Biochemist: The target is a polymer-forming cytoskeletal protein from Gemmatimonadota, or possibly one domain of it: MAIFSNTPREPEANQMRRRTDHTSLSIIAKDLTVTGDLETEGVVKIEGKVKGVIRAKTQALIAPGALVQGDVHTAEAVVGGRVEGNIHATDRVEVQATAEVQGDVFTRRVVVLEGGSVNGSIKMESARDPKAVPKPEPKPVPELGPKG

The starting design is a 66-residue minibinder: GPRYTAEELKNASLELDADTGIATITVLGRTRTARVRSSQELFDWAIKNGLRRLAYIHRRARRRNQ

A model of the two together, with the target as the first chain:
């Protein structure tokens, strides 16, 4: 195993740009199975299997061949593998041609590429931000469609 | 509605802006839009506009689970 022993840097030169160097990438390799929750302030890429909740503040990338059994909470989700659970992405969900989502998608924007599969509903929440209501409201009553 | 070959659909996409309910189909770099109120309307509209191979799975199999 190779270990780089140090990283000589000039911290003063980078202080104005520390935000751009702050985004981390965590990778769950193809042969890894995680049972439990994952939480990162950055990006997570799932190539293997996760049984639990994923919370990635920036982005969750679910590679082709990956399996997630649980919910995903992120700003942007890019799904190329299989998700059995709900996806909560504040900004965007992309369902790629290889992807299969079994569950509901909660997002402001969703893109489904030809071939991608969603077995559930794409929920169109009315409020962008809860600035009129400080507490989250419970789920609405189930609706089978409009009754005129 | 339009009929596209598999090759013409290779880069096709369906997009929804959940804030506005505006859906966008992109095929061969050209876009079409409509306002939809549900995911059922979204996928029905997409199929009508030639995205027949977009994998929309309707929950008709719910009755098998009961």
């Amino acid at each position: 195993m190779a270990i780089f022993s140090n990283t000589p840097r000039e911290p003063e030169a980078n202080q104005m740009r520390r935000r751009t160097d702050h985004t981390s990438l965590s990778i769950i390799a193809k042969d890894l199975t995680v049972t439990g929750d994952l939480e990162t302030e950055g990006v997570v890429k799932i190539e293997g299997k996760v049984k639990g909740v994923i919370r990635a503040k920036t982005q969750a990338l679910i590679a082709p061949g990956a399996l997630v059994q649980g919910d995903v909470h992120t700003a942007e989700a890019v799904v190329g593998g299989r998700v059995e659970g709900n996806i909560h992405a504040t900004d965007r969900v992309e369902v790629q041609a290889t992807a299969e989502v079994q569950g509901d998608v909660f997002t402001r924007r969703v893109v489904v590429l030809e071939g991608g599969s969603v077995n559930g509903s794409i929920k169109m929440e009315s409020a962008r931000d809860p600035k009129a209501v400080p507490k989250p409201e419970p789920k609405p009553v189930p609706e089978l469609g409009p009754k005129g | 509605g339009p009929r596209y070959t598999a090759e013409e659909l290779k880069n096709a996409s369906l997009e929804l802006d959940a804030d506005t309910g505006i859906a966008t189909i992109t095929v061969l770099g050209r876009t079409r839009t409509a306002r939809v109120r549900s995911s059922q309307e979204l996928f029905d509209w997409a199929i009508k506009n030639g995205l027949r191979r977009l994998a929309y799975i309707h929950r008709r199999a719910r009755r098998r689970n009961q």

Where do they meet?

Structural biologist: The binder's first strand pairs with the target strand around R109 to V112, while its helices reach the stretch around N119 to I122. All structures and changes in binding here are predictions, not measurements. Each step mutates the template, meaning the best design so far.

Biochemist: The binder's E15, in that first strand, lies against target R109 and V111 and forms a salt bridge with R109. If E15K were the only difference, would binding stay the same?

Structural biologist: No, it is predicted to decrease. No reliable pose emerges, but lysine presumably turns attraction to R109 into repulsion.

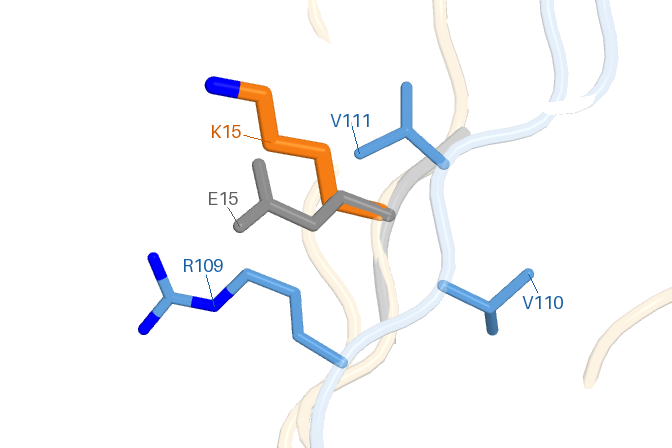
E15K beside target R109, V110 and V111, with the old side chain gray, the new one orange and the target blue. Only one of the repeated predictions is pictured each time, with dashes for its possible hydrogen bonds; the text counts only contacts that most of the models share.

Biochemist: Next door, the binder's L14 hydrogen-bonds backbone to backbone with target V112. Does L14P bind more tightly?

Structural biologist: No, far less tightly by prediction, and its placement is uncertain. Proline lacks an amide hydrogen and fits strands poorly, so it probably breaks the pairing.

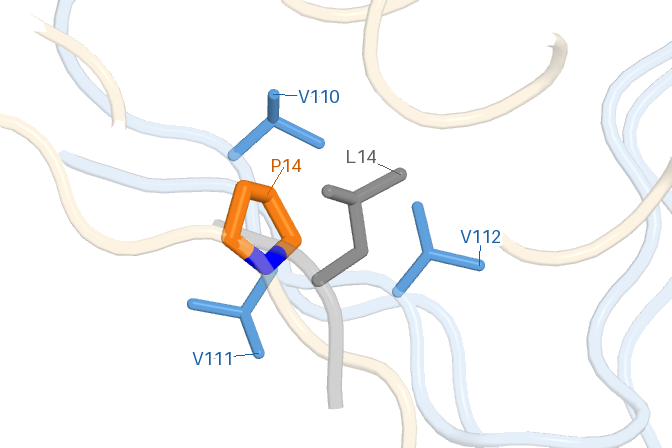
L14P beside target V110, V111 and V112.

Biochemist: S39, in the binder's second helix, touches target S121 and I122. Is S39Y likely to strengthen binding?

Structural biologist: No, it probably weakens it. The model gives no dependable arrangement, though tyrosine may simply be too bulky here.

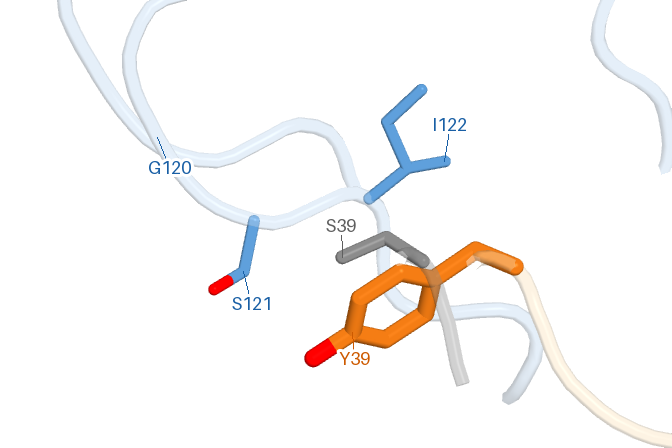
S39Y near target G120, S121 and I122.

Biochemist: R62, in the binder's third helix, has no consistent target contact. Would R62L leave binding unchanged?

Structural biologist: No, predicted binding increases greatly, and this becomes the template. L62 meets target M124, whose nonpolar side chain plausibly prefers leucine to a charged neighbour. The binder also repositions, bringing its S13 against target L113 and its R53 against G115.

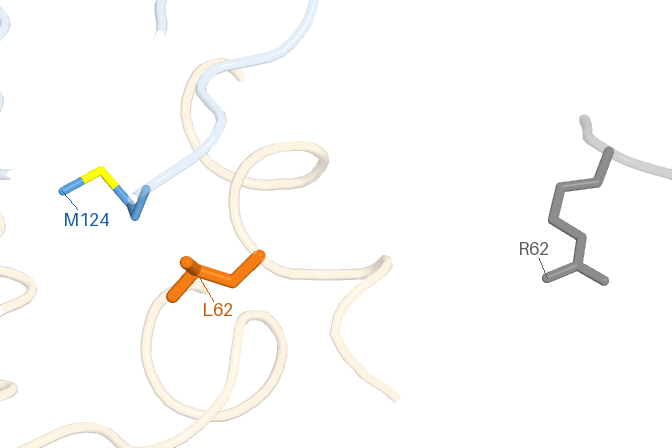
R62L next to target M124.

Biochemist: In that helix, I57 now rests against target V112 and V118. Does I57V bind more tightly than the new template?

Structural biologist: No, the model has it binding much less tightly. V57 touches target N119 instead, and the binder's R53 loses its hydrogen bonds to the G115 and G116 backbone. The missing methyl group may help seat the helix.

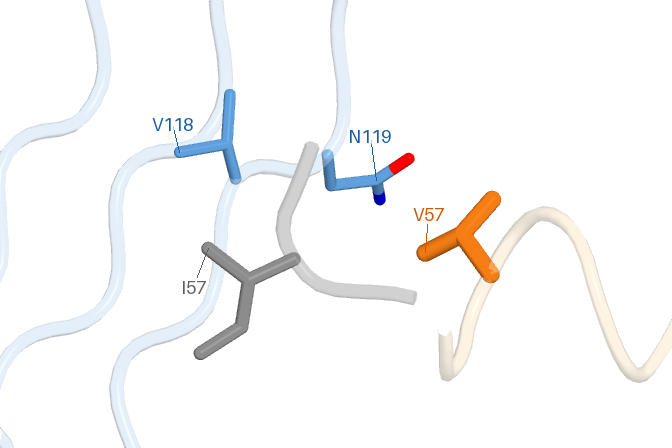
I57V near target V118 and N119.

Biochemist: Back to the binder's E15, still bridging to target R109 and touching V111. Is E15V likely to help?

Structural biologist: No, it probably weakens binding sharply. Valine touches both residues but cannot form the salt bridge, and the pose moves. Together with E15K, this suggests the negative charge matters.

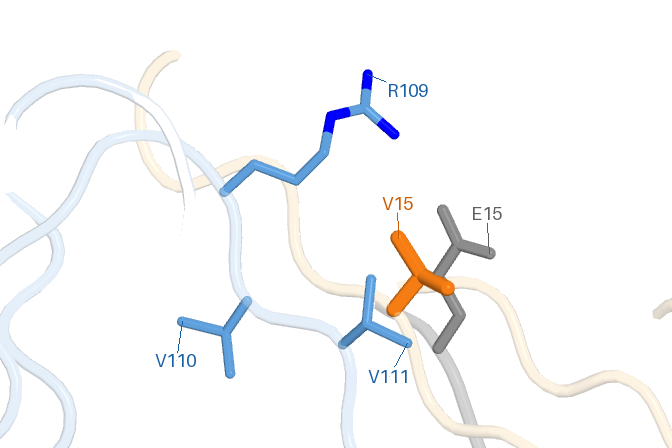
E15V beside target R109, V110 and V111.

Biochemist: The binder's loop residue D19 hydrogen-bonds to the backbone of target A127, and L62 touches M124. Would binding hold steady with D19P/L62Y?

Structural biologist: No, it is expected to fall. P19 leans on target R108 without the old hydrogen bond, Y62 finds no lasting partner, and the binder's R53 lets go of G115 and G116. Either mutation could be responsible.

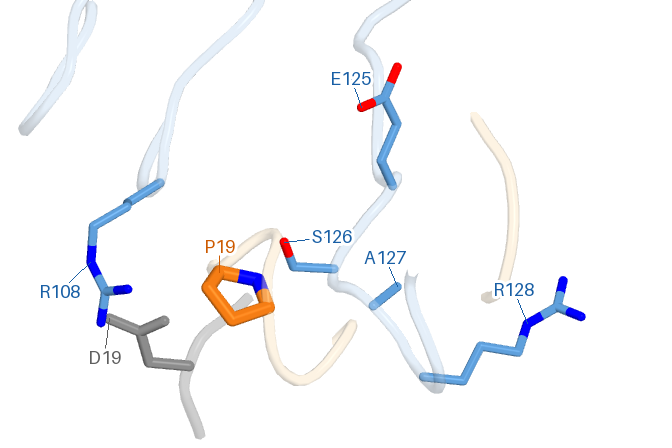
D19P near target R108, S126 and A127.

Biochemist: Does L62F alone, replacing that leucine against target M124, bind more tightly?

Structural biologist: Yes, more tightly in the prediction, so F62 is carried forward. Its backbone hydrogen-bonds with the backbone of target I122 and M124. The ring cannot make those bonds itself, but may settle this end of the binder against the second target strand.

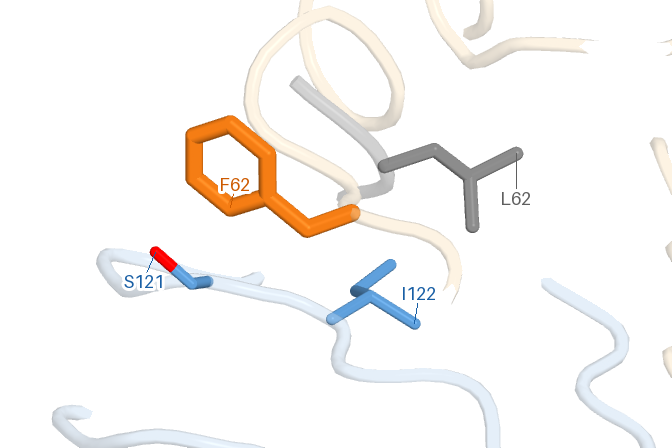
L62F near target S121 and I122.

Biochemist: L9, in the binder's first helix, grazes target E114. D19 now has a salt bridge to R108 and a hydrogen bond to S126. Is L9S/D19I likely to strengthen binding?

Structural biologist: No, it probably weakens it. S9 still only brushes E114, while I19 touches R108 without either polar bond. The shifted binder gains contacts with target M124 but loses those from R53 to G115 and G116. The two mutations' effects cannot be separated.

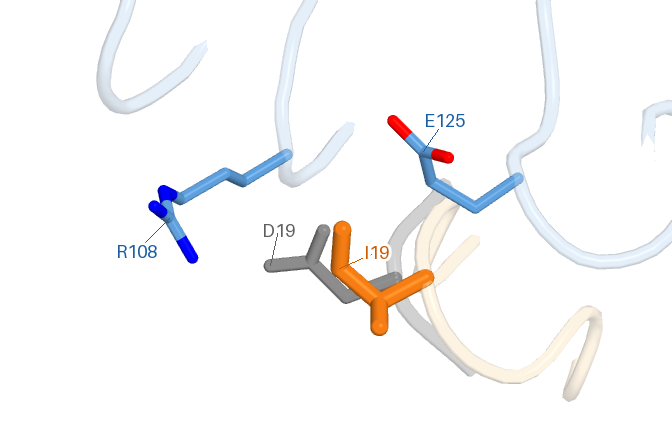
D19I near target R108 and E125.

Biochemist: The binder's R37, in a loop, has no regular partner. R53, in the third helix, forms a salt bridge with target E114 and hydrogen-bonds to the G115 and G116 backbone. Would R37K/R53E leave binding the same?

Structural biologist: No, computed binding drops steeply, with no trustworthy pose. Placing a negative charge beside E114 is the likelier cause, although R53E is not isolated.

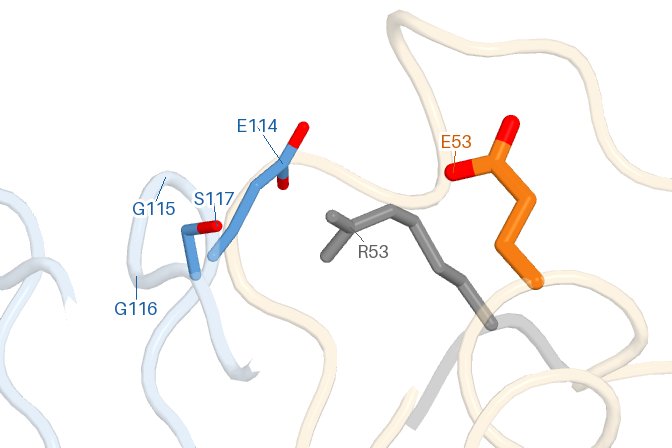
R53E beside target E114, G115 and G116.

Biochemist: The binder's neighbouring L54 sits against target V112 and E114. Does L54I bind more tightly?

Structural biologist: No, far less tightly, the model says. Isoleucine keeps both partners, but the binder moves and its R53 loses G115. Branching close to the backbone may fit this helical position poorly.

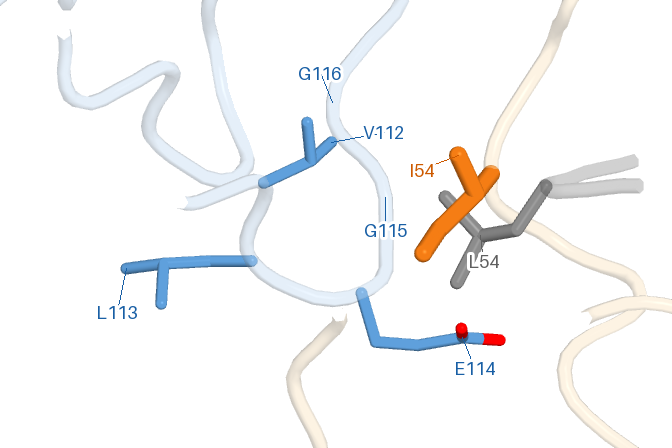
L54I beside target V112, L113 and E114.

Biochemist: The binder's I57 still contacts target V112 and V118. With F62 present, is I57V likely to help?

Structural biologist: No, a large loss is predicted again. This time V57 touches target S117, and the binder's R53 again leaves G115. Both results suggest that valine is too short to hold this nonpolar patch.

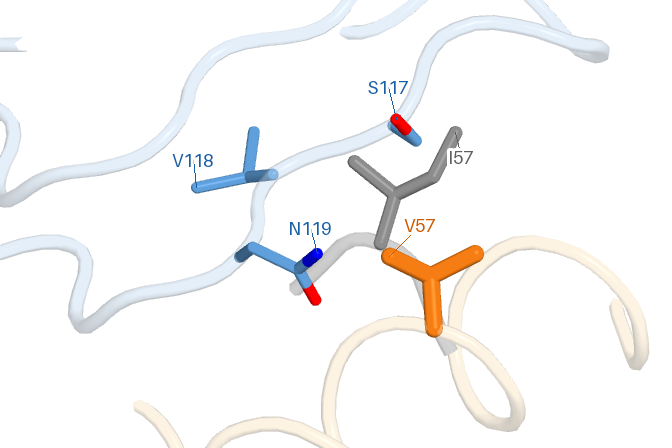
I57V near target S117, V118 and N119.

Biochemist: R30, in the binder's third strand, makes no persistent contact, while H58, in its third helix, touches target V112. Would binding be unchanged by R30E/H58F?

Structural biologist: No, it is predicted to increase, and both mutations enter the template. E30 stays off the interface, while F58 covers target V110 as well as V112. In the adjusted pose, the binder's A61 engages S121 and I122 and F62 meets M124, though I57 leaves V112. A nonpolar ring over two valines is an appealing explanation, but R30E may contribute.

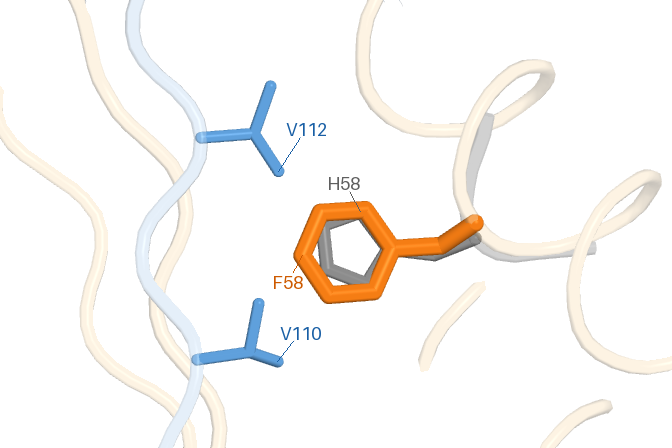
H58F beside target V110 and V112.

Biochemist: The binder's L14 still pairs with target V112, and E15 with R109. Does L14D/E15K bind more tightly?

Structural biologist: No, much less tightly by prediction, and no convincing complex forms. E15K was already unfavourable alone, and aspartate, a poor strand former, may add to the damage.

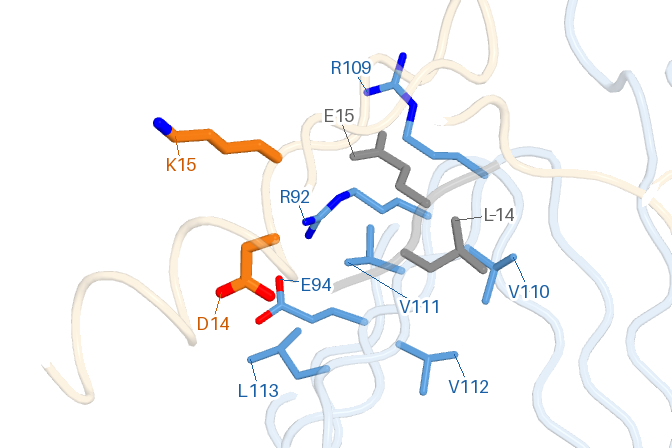
L14D/E15K opposite target R109 to L113.

Biochemist: The binder's L9 now rests on target E114, and E15 keeps its R109 salt bridge and V111 contact. Is L9F/E15L likely to strengthen binding?

Structural biologist: No, it probably weakens it greatly. F9 only skims E114, and L15 retains V111 but loses R109. That fits the earlier losses at position 15, without clearing L9F.

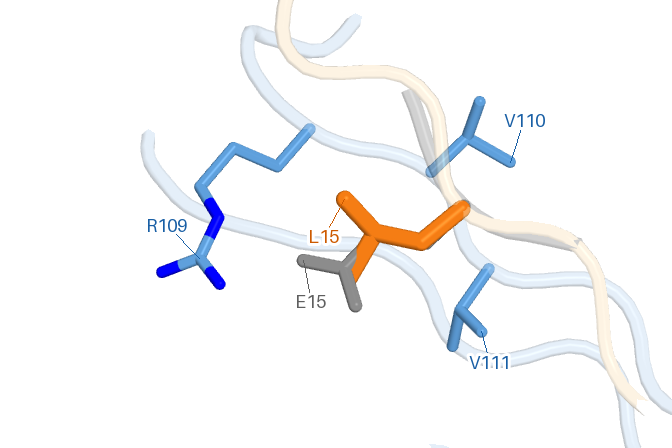
E15L beside target R109, V110 and V111.

Biochemist: The binder's D19 bonds to target R108 and S126. A61, in the third helix, touches S121 and I122, with a backbone hydrogen bond to the latter. Would binding stay the same with D19Q/A61T?

Structural biologist: Yes, predicted binding is about the same, and the template stays. Q19 hydrogen-bonds to R108, while T61 touches I122 and M124 without the backbone bond. The binder's I57 regains V112 and V118 as F62 loses M124, so gains and losses may cancel.

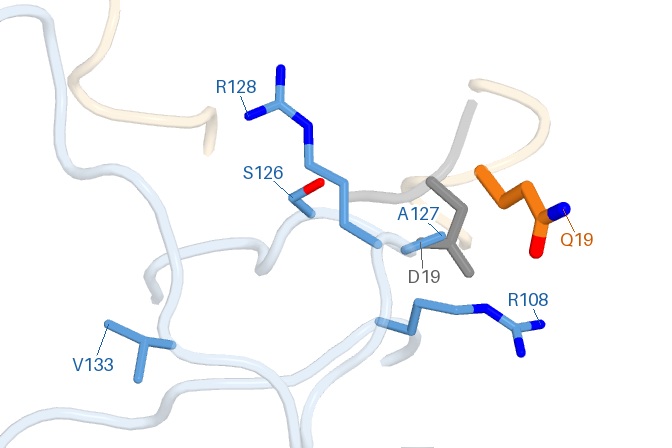
D19Q near target R108, S126 and A127.

Biochemist: What about L9D, replacing the binder's leucine against target E114? Does it bind more tightly?

Structural biologist: No, it is modelled as far weaker. D9 hardly reaches E114, and the binder's A61 slips off S121. Repulsion from E114 or a disturbed first helix could be involved, but the contacts alone don't explain so large a loss.

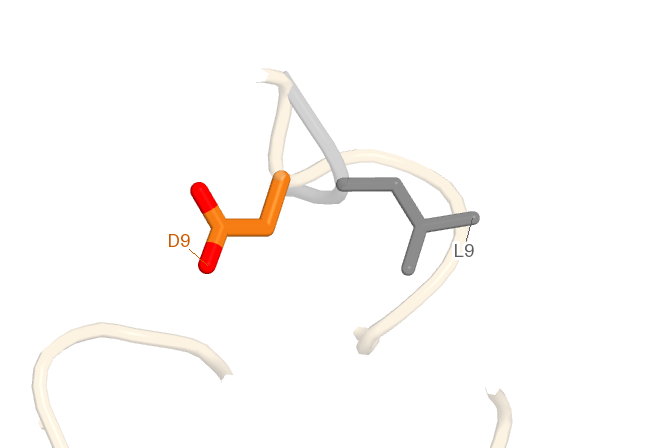
L9D, with no target residue close enough to be drawn.

Biochemist: The binder's D19 retains its salt bridge to target R108 and its hydrogen bond to S126. Is D19Y likely to strengthen binding?

Structural biologist: No, it is probably neutral, and the template is kept. Tyrosine loses both bonds but lies against R108 in a shifted pose. Those bonds therefore seem dispensable, perhaps because an aromatic ring against arginine compensates.

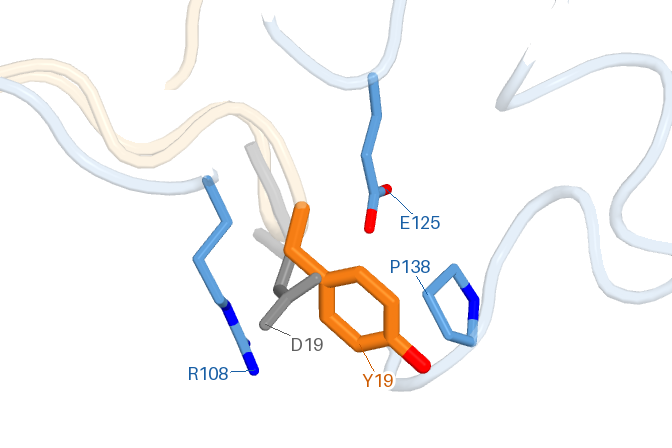
D19Y near target R108, E125 and P138.

Biochemist: Which design is best overall?

Structural biologist: The one carrying R30E/H58F/R62F, predicted to bind far better than the start, with a well-defined modelled interface: GPRYTAEELKNASLELDADTGIATITVLGETRTARVRSSQELFDWAIKNGLRRLAYIFRRAFRRNQ

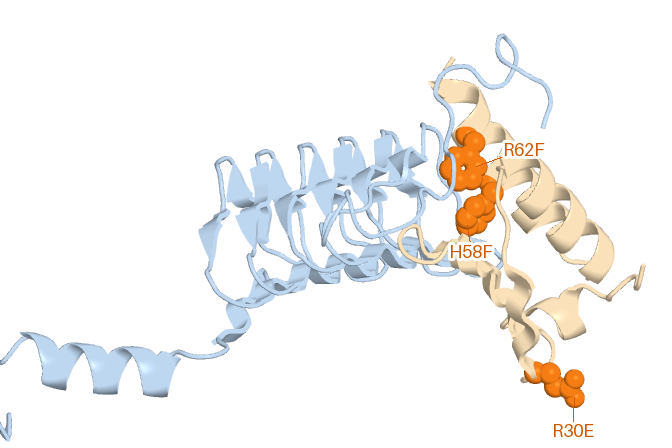
The final complex, with the target pale blue, the binder pale orange and the side chains that differ from the start as orange spheres.

Biochemist: So what does this target want from a binder?

Structural biologist: The predictions favour backbone pairing from binder positions 12, 14, 16 and 18 to target E114, V112, V110 and R108, with no proline at 14. They favour glutamate at 15 facing R109, since lysine and valine both lose ground. Arginine at 53 facing E114 is also worth keeping, though it was only replaced in a double mutant.

They also favour a nonpolar third helix: leucine at 54 by target V112, isoleucine at 57, and phenylalanine at 62 against I122 and M124. Phenylalanine at 58 over V110 and V112 looks useful, but arrived together with E30. Position 19 tolerates tyrosine as well as aspartate. The predictions argue against aspartate at 9, tyrosine at 39, and even the conservative swaps L54I and I57V.